Engineer: The target is an HTH marR-type domain-containing protein from unclassified Candidatus Omnitrophota, possibly just one domain of it: MKREEKGMKKQSSPEKLGFLLQRIMKILRAQGRRVLAEENLTFPQYYALSLLNKKGFWEMSDLKKELLITGAGATGIANHLIKKRLAQRRRSTDDRRVVNIRITDKGKKIIERAFRQRRDYLASNLKRIDADKKKLLMKGLEIFASVLEEDI

The starting design is an 81-residue minibinder: MEEKLFKALKRLGFTDEETKKIIDAFKKRYPGQEPTVREVFRMLMMLSYKGDDADDEIQDLAFDFVSFAIANNGIEELLKQ

In silico complex, binder last:
Amino acid sequence: MKREEKGMKKQSSPEKLGFLLQRIMKILRAQGRRVLAEENLTFPQYYALSLLNKKGFWEMSDLKKELLITGAGATGIANHLIKKRLAQRRRSTDDRRVVNIRITDKGKKIIERAFRQRRDYLASNLKRIDADKKKLLMKGLEIFASVLEEDI
Amino acid sequence: MEEKLFKALKRLGFTDEETKKIIDAFKKRYPGQEPTVREVFRMLMMLSYKGDDADDEIQDLAFDFVSFAIANNGIEELLKQ
């Protein structure tokens, strides 16, 4: 059944939901860009740092594969993180030709701060919603997420 | 070839509508080039740098790409198709 063929006067529930999600995500993206600007990181630098945080030990060659930028670009990203002491280089004790890279405590704190800033931003805005409406919102989102996860 | 793009971008978390916008942006930026998974991913990663002429909507999609790639623990496996 194609309700959109009747024109643009009335949005269906799926269309309205899509627009609401896009509006919310636009706001969250702006918040995320502010966090990166405060840390003086580009997106590829943040991406590399986040990968290092998730898998604590990387061969440099493996990290370069994930960055998709030219080999020189990937090396520059890694060198920048090392220069800012967000990551550190280590030669393998078994094979000194192998260079490994890992995140430092300083680098972990940047990632943790980014997560905290997202949570604090959400928490401060959720407090502006009545408790009953907040409960309904969370329940509704949980139900929708569960349905979508079953489709995976 | 677009089927592979839809599959790869869906694995990252993009909707079909977002994928259509990404493909349209690629075709507009690189007229006459075929949008492969690798070249589209490269475009999105490069648009995350400050200084491109990309508009706000495409920058939002590039931001989402980086965020989804982090959540997926990388993208290299998606390029091995």
């Amino acid at each position: 059944m194609k309700r959109e063929e009747k024109g643009m006067k009335k949005q269906s529930s799926p269309e309205k939901l899509g627009f609401l999600l896009q509006r919310i995500m636009k706001i969250l993206r702006a918040q995320g860009r502010r966090v990166l600007a405060e840390e003086n990181l580009t997106f590829p630098q943040y991406y590399a740092l986040s990968l290092l945080n998730k898998k604590g030990f990387w061969e440099m060659s493996d990290l370069k594969k994930e960055l998709l930028i030219t080999g020189a670009g990937a090396t520059g990203i890694a060198n920048h993180l090392i220069k800012k002491r967000l990551a550190q280089r280590r030669r393998s004790t078994d094979d000194r030709r192998v260079v490994n890279i890992r995140i430092t405590d300083k680098g972990k704190k940047i990632i943790e701060r980014a997560f905290r800033q997202r949570r604090d931003y959400l928490a401060s805005n959720l407090k502006r919603i009545d408790a009953d409406k907040k409960k309904l919102l969370m329940k509704g989102l949980e139900i929708f997420a569960s349905v979508l996860e079953e489709d995976i | 070839m677009e089927e592979k793009l839809f599959k790869a971008l869906k694995r990252l978390g993009f909707t079909d509508e977002e994928t259509k916008k990404i493909i349209d942006a690629f075709k507009k930026r690189y007229p006459g080039q075929e949008p492969t998974v690798r070249e589209v991913f490269r475009m999105l990663m490069m648009l995350s740098y400050k200084g491109d002429d990309a508009d706000d909507e495409i920058q939002d999609l590039a931001f989402d790409f980086v965020s989804f790639a982090i959540a997926n623990n990388g993208i290299e496996e998606l390029l091995k198709q």

Where do they meet?

Analyst: Binder helices 3 and 4 cover a nonpolar patch around target Phe43, Tyr47 and Ile69. Acidic residues on helix 4 pair with target Arg29, while the following loop and helix 5 reach target Lys54 and Glu66. All structures and binding effects here are computed, not measured.

Engineer: The first trial edits the binder with Tyr49Asp/Ala71Glu/Glu76Gln. Tyr49 rests on target Thr42 and Pro44, Ala71 grazes target Lys54, and Glu76 meets target Lys65 and Glu66. What happens?

Analyst: The set ranks higher and becomes the parent sequence, the best design so far, on which further edits are made. Asp49 and Glu71 keep the old contacts, while Gln76 hydrogen-bonds to the backbone of target Lys65. Removing a negative charge beside target Glu66 may help, though no edit is isolated.

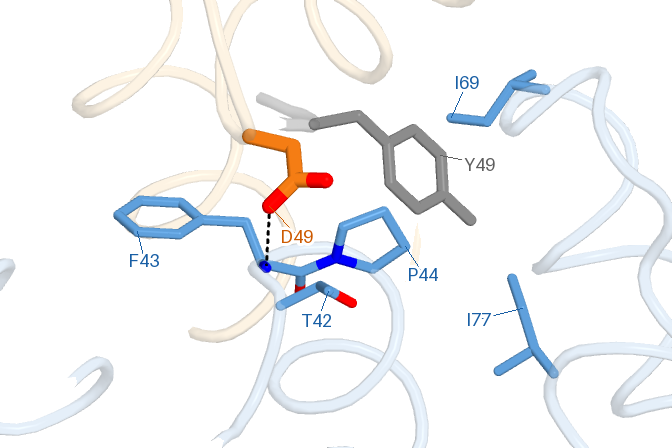
Tyr49Asp is shown with the old side chain in gray, the new one in orange, and target residues, including Thr42, Phe43 and Pro44, in blue. In every panel, a dashed line is a polar contact in that particular model; the text goes by what most predictions agree on, which may be fewer bonds.

Engineer: What about Phe65Met? Binder Phe65, on helix 4, has no stable contact with the target.

Analyst: It is computed to be unfavorable. Methionine makes no lasting contact either, but others rearrange, and binder Asp60 loses its salt bridge to target Arg29. The ring may support the binder's own packing.

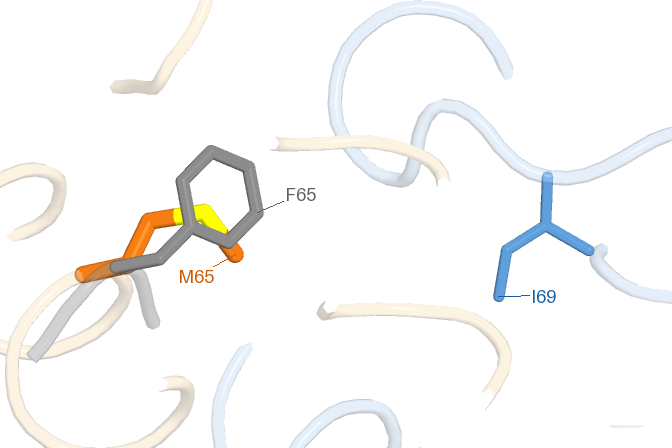
Phe65Met appears with target Ile69.

Engineer: On helix 3, Phe41 only brushes target Ile69. How does Phe41Tyr fare?

Analyst: It ranks much lower, and no reliable binding arrangement is predicted. So light a contact does not explain that. Perhaps the added hydroxyl is hard to accommodate in nonpolar surroundings.

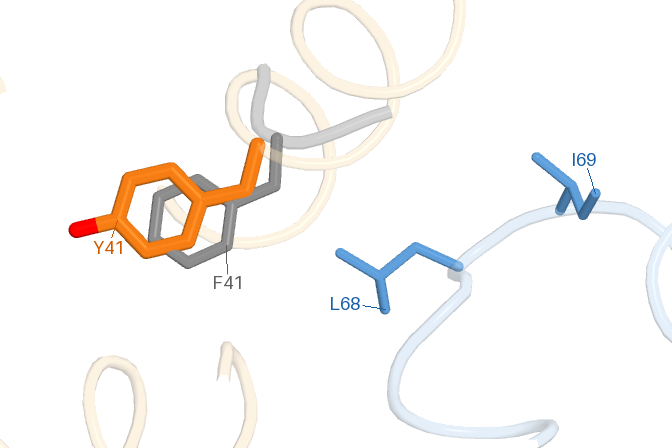
Phe41Tyr is drawn with target Leu68 and Ile69.

Engineer: Ile70, on helix 4, lies against target Tyr46, Tyr47 and Ser50, and its backbone hydrogen-bonds to target Lys54. What does Ile70Gly do?

Analyst: The calculation strongly disfavors it and cannot place the binder with confidence. Glycine removes the side chain that covered the tyrosines and probably loosens the helix too.

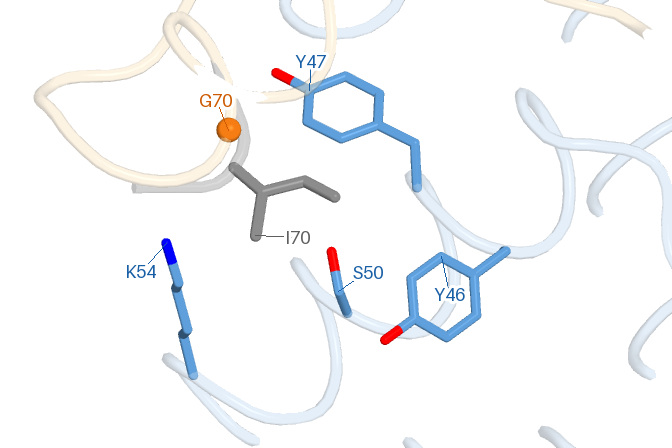
Ile70Gly is shown among target Tyr46, Tyr47, Ser50 and Lys54.

Engineer: And Ser48Ala, where the helix 3 serine touches target Phe43?

Analyst: That ranks lower. Alanine still touches the ring, but among other changes, binder Met45 loses target Ile69 and binder Asp49 loses target Thr42. Helix 3 may sit differently without the hydroxyl.

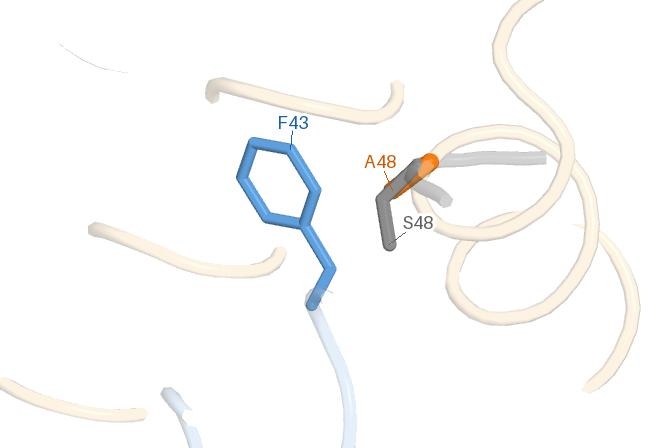
Ser48Ala appears beside target Phe43.

Engineer: Consider Met45Ile/Asp60Glu/Phe63Asp/Ser67Glu. Met45, on helix 3, contacts target Pro44, Tyr47, Ile69 and Thr70. On helix 4, Asp60 pairs with target Lys26, Arg29 and Arg33, Phe63 lies across target Arg29, Gly32, Arg33 and Phe43, and Ser67 has no consistent partner.

Analyst: The combination is disfavored by the calculation. The binder shifts, and Ile45 no longer reaches target Tyr47. Glu60 keeps only target Lys26 and Asp63 only target Phe43, while Glu67 gains a salt bridge to target Arg33. Lost packing and charge pairing plausibly outweigh that gain.

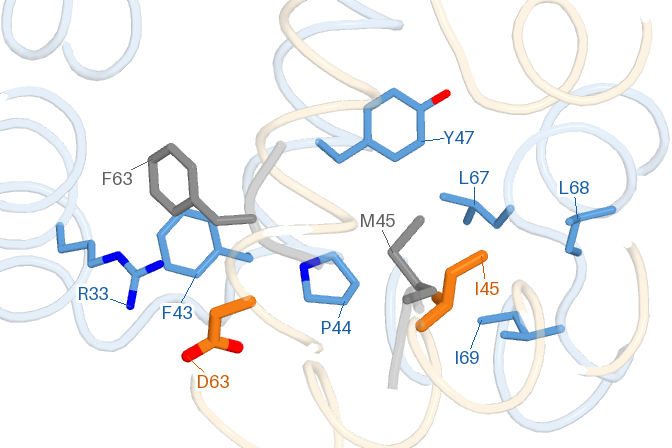
Met45Ile and Phe63Asp are shown with target residues including Arg33, Phe43, Pro44, Tyr47 and Ile69.

Engineer: How about Ile70Asn, replacing the isoleucine that covers target Tyr46, Tyr47 and Ser50?

Analyst: It is computed to be highly unfavorable. Asparagine hydrogen-bonds to target Ser50 and Lys54, but packs only against target Tyr47. Together with the glycine result, this suggests that the position needs nonpolar bulk. New hydrogen bonds may gain little, since polar groups must give up water to form them.

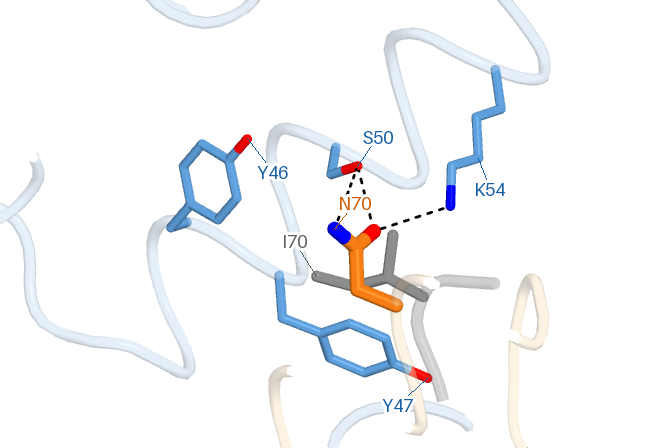
Ile70Asn is drawn with target Tyr46, Tyr47, Ser50 and Lys54.

Engineer: Next is Phe41Gln/Met45Ile/Asp60Glu/Ala69Val. Phe41 grazes target Ile69, Met45 sits in the nonpolar patch, Asp60 pairs with the target's basic residues, and Ala69, on helix 4, touches target Tyr47.

Analyst: This ranks far lower, with no dependable pose. Isoleucine and valine branch close to the backbone and may fit these helical sites poorly, but the individual effects cannot be separated.

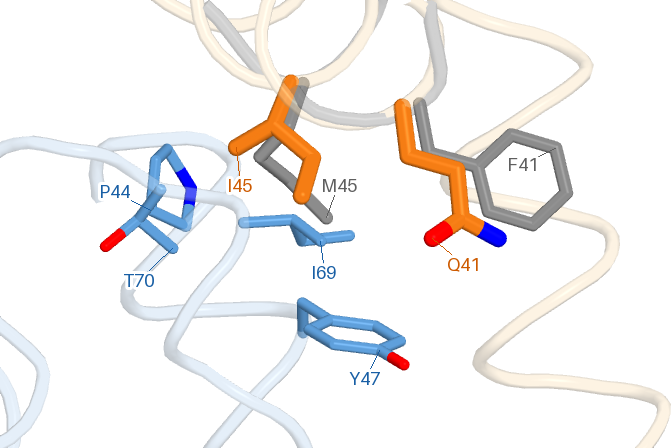
Met45Ile and Phe41Gln are overlaid on the earlier pose, with target Pro44, Tyr47, Ile69 and Thr70.

Engineer: Asn73, in the loop after helix 4, hydrogen-bonds to target Lys54. What comes of Asn73Thr?

Analyst: It is strongly disfavored, and the binder's placement becomes uncertain. Threonine is also polar, but may not reproduce the amide's reach or the loop shape that asparagine allows.

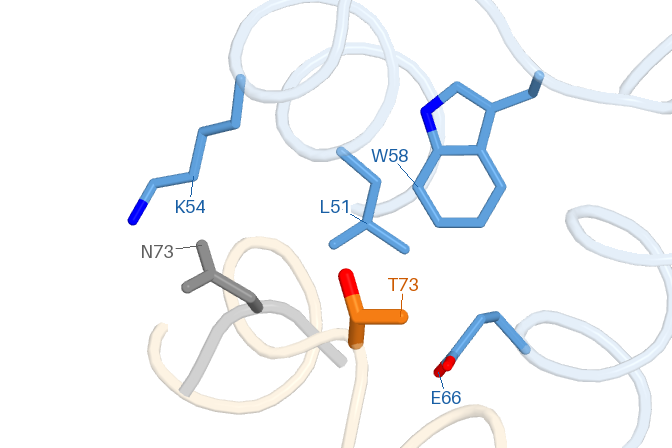
Asn73Thr is laid onto the earlier pose near target Leu51, Lys54, Trp58 and Glu66.

Engineer: What about Phe41Ser, at that light contact with target Ile69?

Analyst: It ranks lower, though less severely than tyrosine did. Serine just reaches target Thr70, and binder Met45 loses target Ile69. Since both larger and smaller polar replacements fall behind, phenylalanine may serve to position helix 3 through a close nonpolar fit.

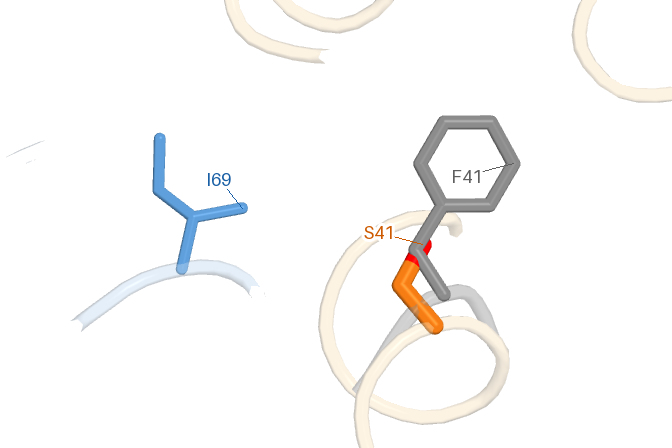
Phe41Ser appears with target Ile69.

Engineer: And Asn73Pro, replacing the loop's hydrogen-bond partner for target Lys54?

Analyst: The edit is computed to be very unfavorable, and no trustworthy complex emerges. Proline lacks the side-chain amide and restricts the backbone, so, as with threonine, either the bond or the loop shape could be the issue.

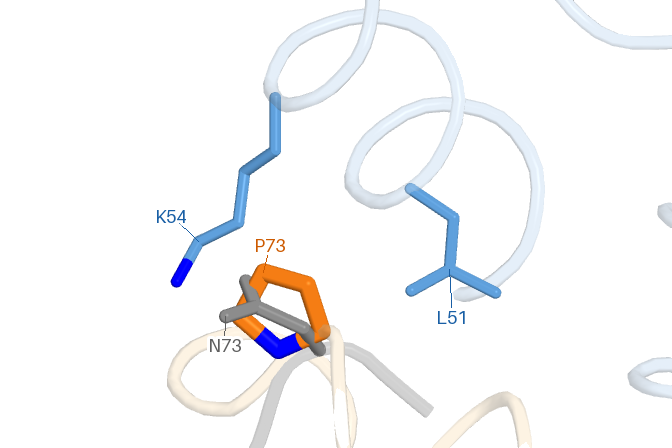
Asn73Pro is overlaid on the earlier pose beside target Leu51 and Lys54.

Engineer: What does Ser67Glu do alone? That helix 4 serine has no stable target contact.

Analyst: It is favored by the calculation and joins the parent sequence. Glu67 forms a salt bridge with target Arg118, which probably outweighs contacts lost elsewhere, such as binder Ser48 against target Phe43. In the earlier combination it paired with target Arg33 in a shifted pose, so a losing set can hide a useful edit.

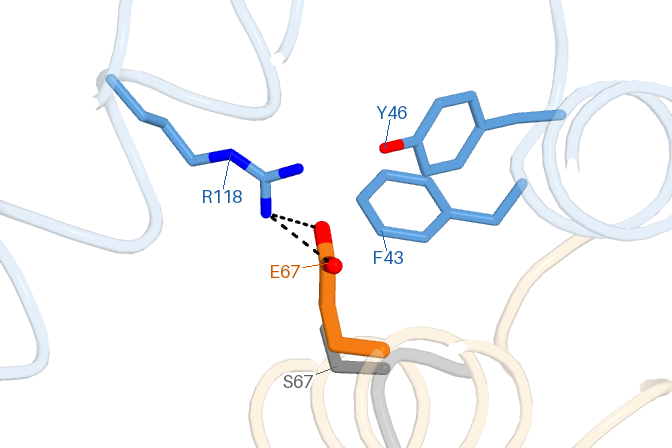
Ser67Glu is shown with target Phe43, Tyr46 and Arg118.

Engineer: Now take Asp64Ala/Val66Met/Phe68Arg/Ile75Thr. On helix 4, Asp64 pairs with target Arg29, Val66 touches target Phe43 and Tyr47, and Phe68 has no regular partner. Ile75, on helix 5, touches target Leu68 and bonds through its backbone to target Glu66.

Analyst: These rank higher, and all four enter the parent sequence. The pose shifts, and Thr75 adds a hydrogen bond to target Glu66 and packing against target Ile69. Met66 stays on both aromatic rings, while Ala64 and Arg68 make no lasting contact. The new hydroxyl and the flexible methionine may improve the fit, but neither can be credited alone.

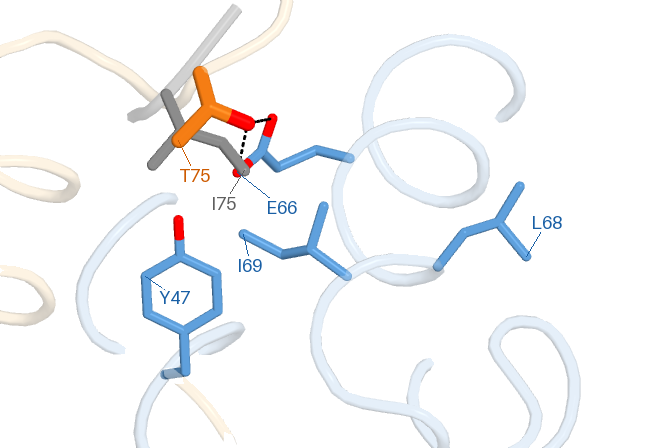
Ile75Thr is drawn with target Tyr47, Glu66, Leu68 and Ile69.

Engineer: How does Arg42Phe/Glu67Gln/Glu71Tyr/Thr75Phe compare? Arg42, on helix 3, leans on target Ile69, and Glu67 pairs with target Arg118. The Glu71 backbone bonds to target Lys54, and Thr75 to target Glu66.

Analyst: It ranks far lower and yields no convincing pose. The edits remove the charge facing target Arg118 and the hydroxyl facing target Glu66, and the added rings may crowd the interface.

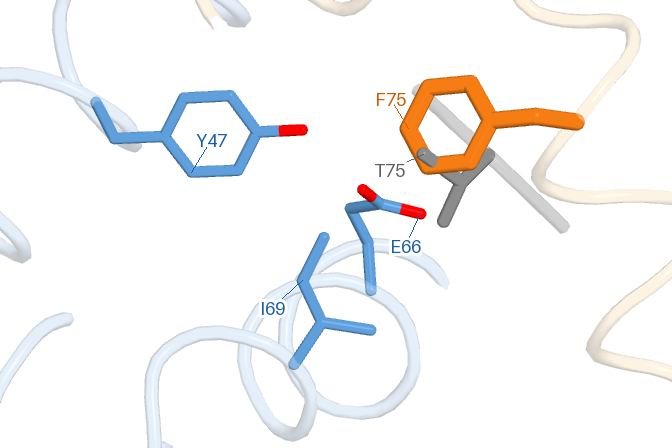
Thr75Phe is laid onto the earlier pose with target Tyr47, Glu66 and Ile69.

Engineer: What about Asp49Glu/Glu57Leu/Asp60Glu/Ala69His? Asp49 now pairs with target Arg33 and touches target Phe43. On helix 4, Glu57 skims target Gln22, Asp60 pairs with target Arg29, and Ala69 rests on target Tyr47.

Analyst: The calculation heavily disfavors the set, leaving the binding geometry unresolved. Histidine may be too large for alanine's place, and longer acids may misalign the salt bridges despite keeping their charge.

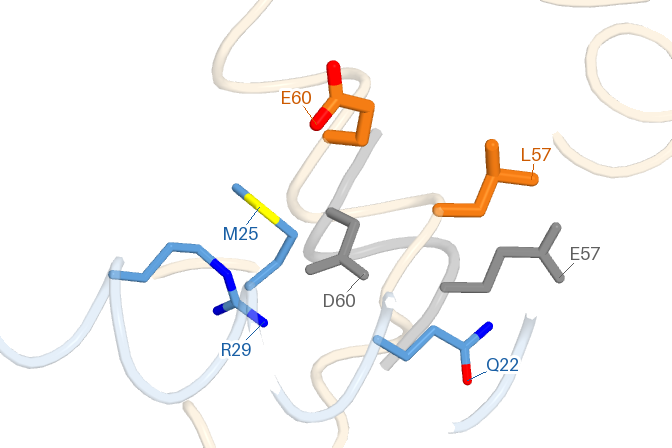
Asp60Glu and Glu57Leu are overlaid on the earlier pose with target Gln22, Met25 and Arg29.

Engineer: Another trial makes Met45Ala/Phe63Asp/Thr75Phe/Gln76Lys. Met45 contacts target Phe43, Tyr47, Ile69 and Thr70, and Phe63 lies along target Arg29. Thr75 and Gln76 both hydrogen-bond to target Glu66, with Gln76 also touching target Lys65.

Analyst: This is computed to be strongly unfavorable, with no reliable placement. Stripping nonpolar bulk from the center while replacing the hydrogen-bonding side chains of helix 5 probably disturbs both regions at once.

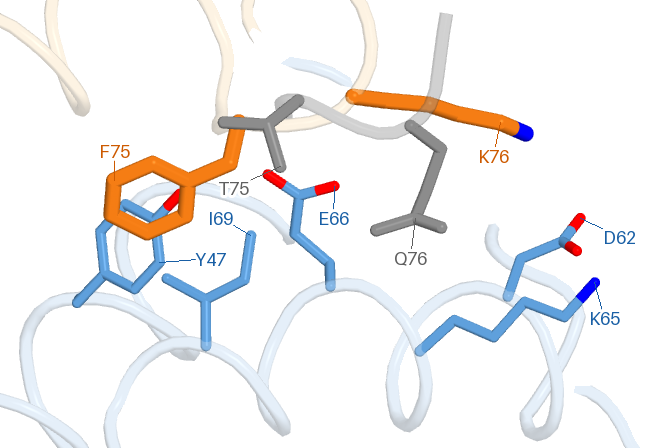
Thr75Phe and Gln76Lys appear with target Tyr47, Asp62, Lys65, Glu66 and Ile69.

Engineer: And Met46Glu/Asp52Lys/Asp60Glu? Neither Met46, on helix 3, nor Asp52, in the next loop, has a stable contact, while Asp60 pairs with target Arg29.

Analyst: The variant ranks lower. Glu46 grazes target Ile69, Lys52 finds no partner, and Glu60 bridges target Arg29 and Arg33. However, the binder shifts, so its Met45 loses target Ile69 and its Glu71 and Asn73 lose target Lys54. The extra charge pairing apparently fails to repay those losses.

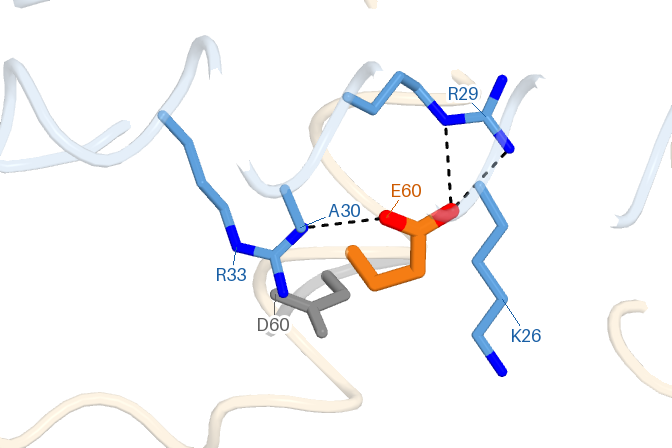
Asp60Glu is shown with target Lys26, Arg29, Ala30 and Arg33, with the old binder laid onto the new pose.

Engineer: What happens with Asp60Met/Met66Ser/Asn73Ser/Gly74Asp? Asp60 pairs with target Arg29, Met66 covers target Phe43 and Tyr47, and Asn73 bonds to target Lys54. Its loop neighbor Gly74 lightly touches target Tyr47, Leu51, Trp58 and Glu66.

Analyst: It ranks much lower, and the complex cannot be modelled confidently. Losing a salt bridge and aromatic packing could each contribute, as could altering the loop and putting an acid near target Glu66.

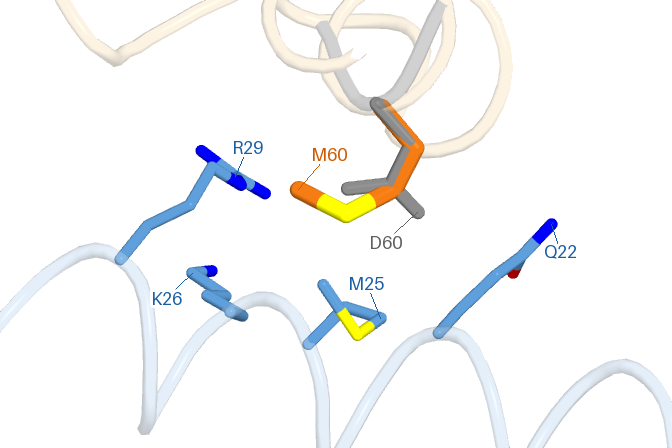
Asp60Met is overlaid on the earlier pose with target Gln22, Met25, Lys26 and Arg29.

Engineer: Which design is best overall?

Analyst: It carries Tyr49Asp/Asp64Ala/Val66Met/Ser67Glu/Phe68Arg/Ala71Glu/Ile75Thr/Glu76Gln, ranks far higher than the start and has a confidently predicted interface. Its sequence is: MEEKLFKALKRLGFTDEETKKIIDAFKKRYPGQEPTVREVFRMLMMLSDKGDDADDEIQDLAFAFMERAIENNGTQELLKQ

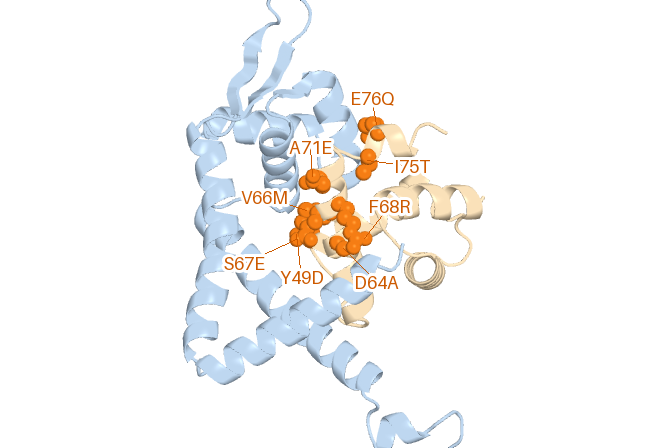
The whole final complex is shown with the target in pale blue, the binder in pale orange, and side chains that differ from the start as orange spheres.

Engineer: So what does this target want from a binder?

Analyst: The predictions favor a nonpolar center, with binder Met45, Met66, Ile70 and a small Ala69 covering the patch around target Phe43, Tyr47 and Ile69, and binder Phe63 lying along target Arg29. Around it they favor acids, with binder Asp49, Asp56, Asp60 and Glu67 facing target Arg33, Lys26, Arg29 and Arg118, respectively. Neutral hydrogen-bonding side chains complete the interface: binder Asn73 for target Lys54, and binder Thr75 and Gln76 for target Glu66.

Single edits give the clearest guidance for the binder. They favor glutamate at 67 and argue against glycine or asparagine at 70, and against replacing Asn73, Ser48, or even Phe41 and Phe65, which have little or no target contact. Shortening Met45, lengthening Asp60, making Phe63 acidic and putting a ring at 75 also look best avoided, though those edits are disfavored only as parts of larger sets.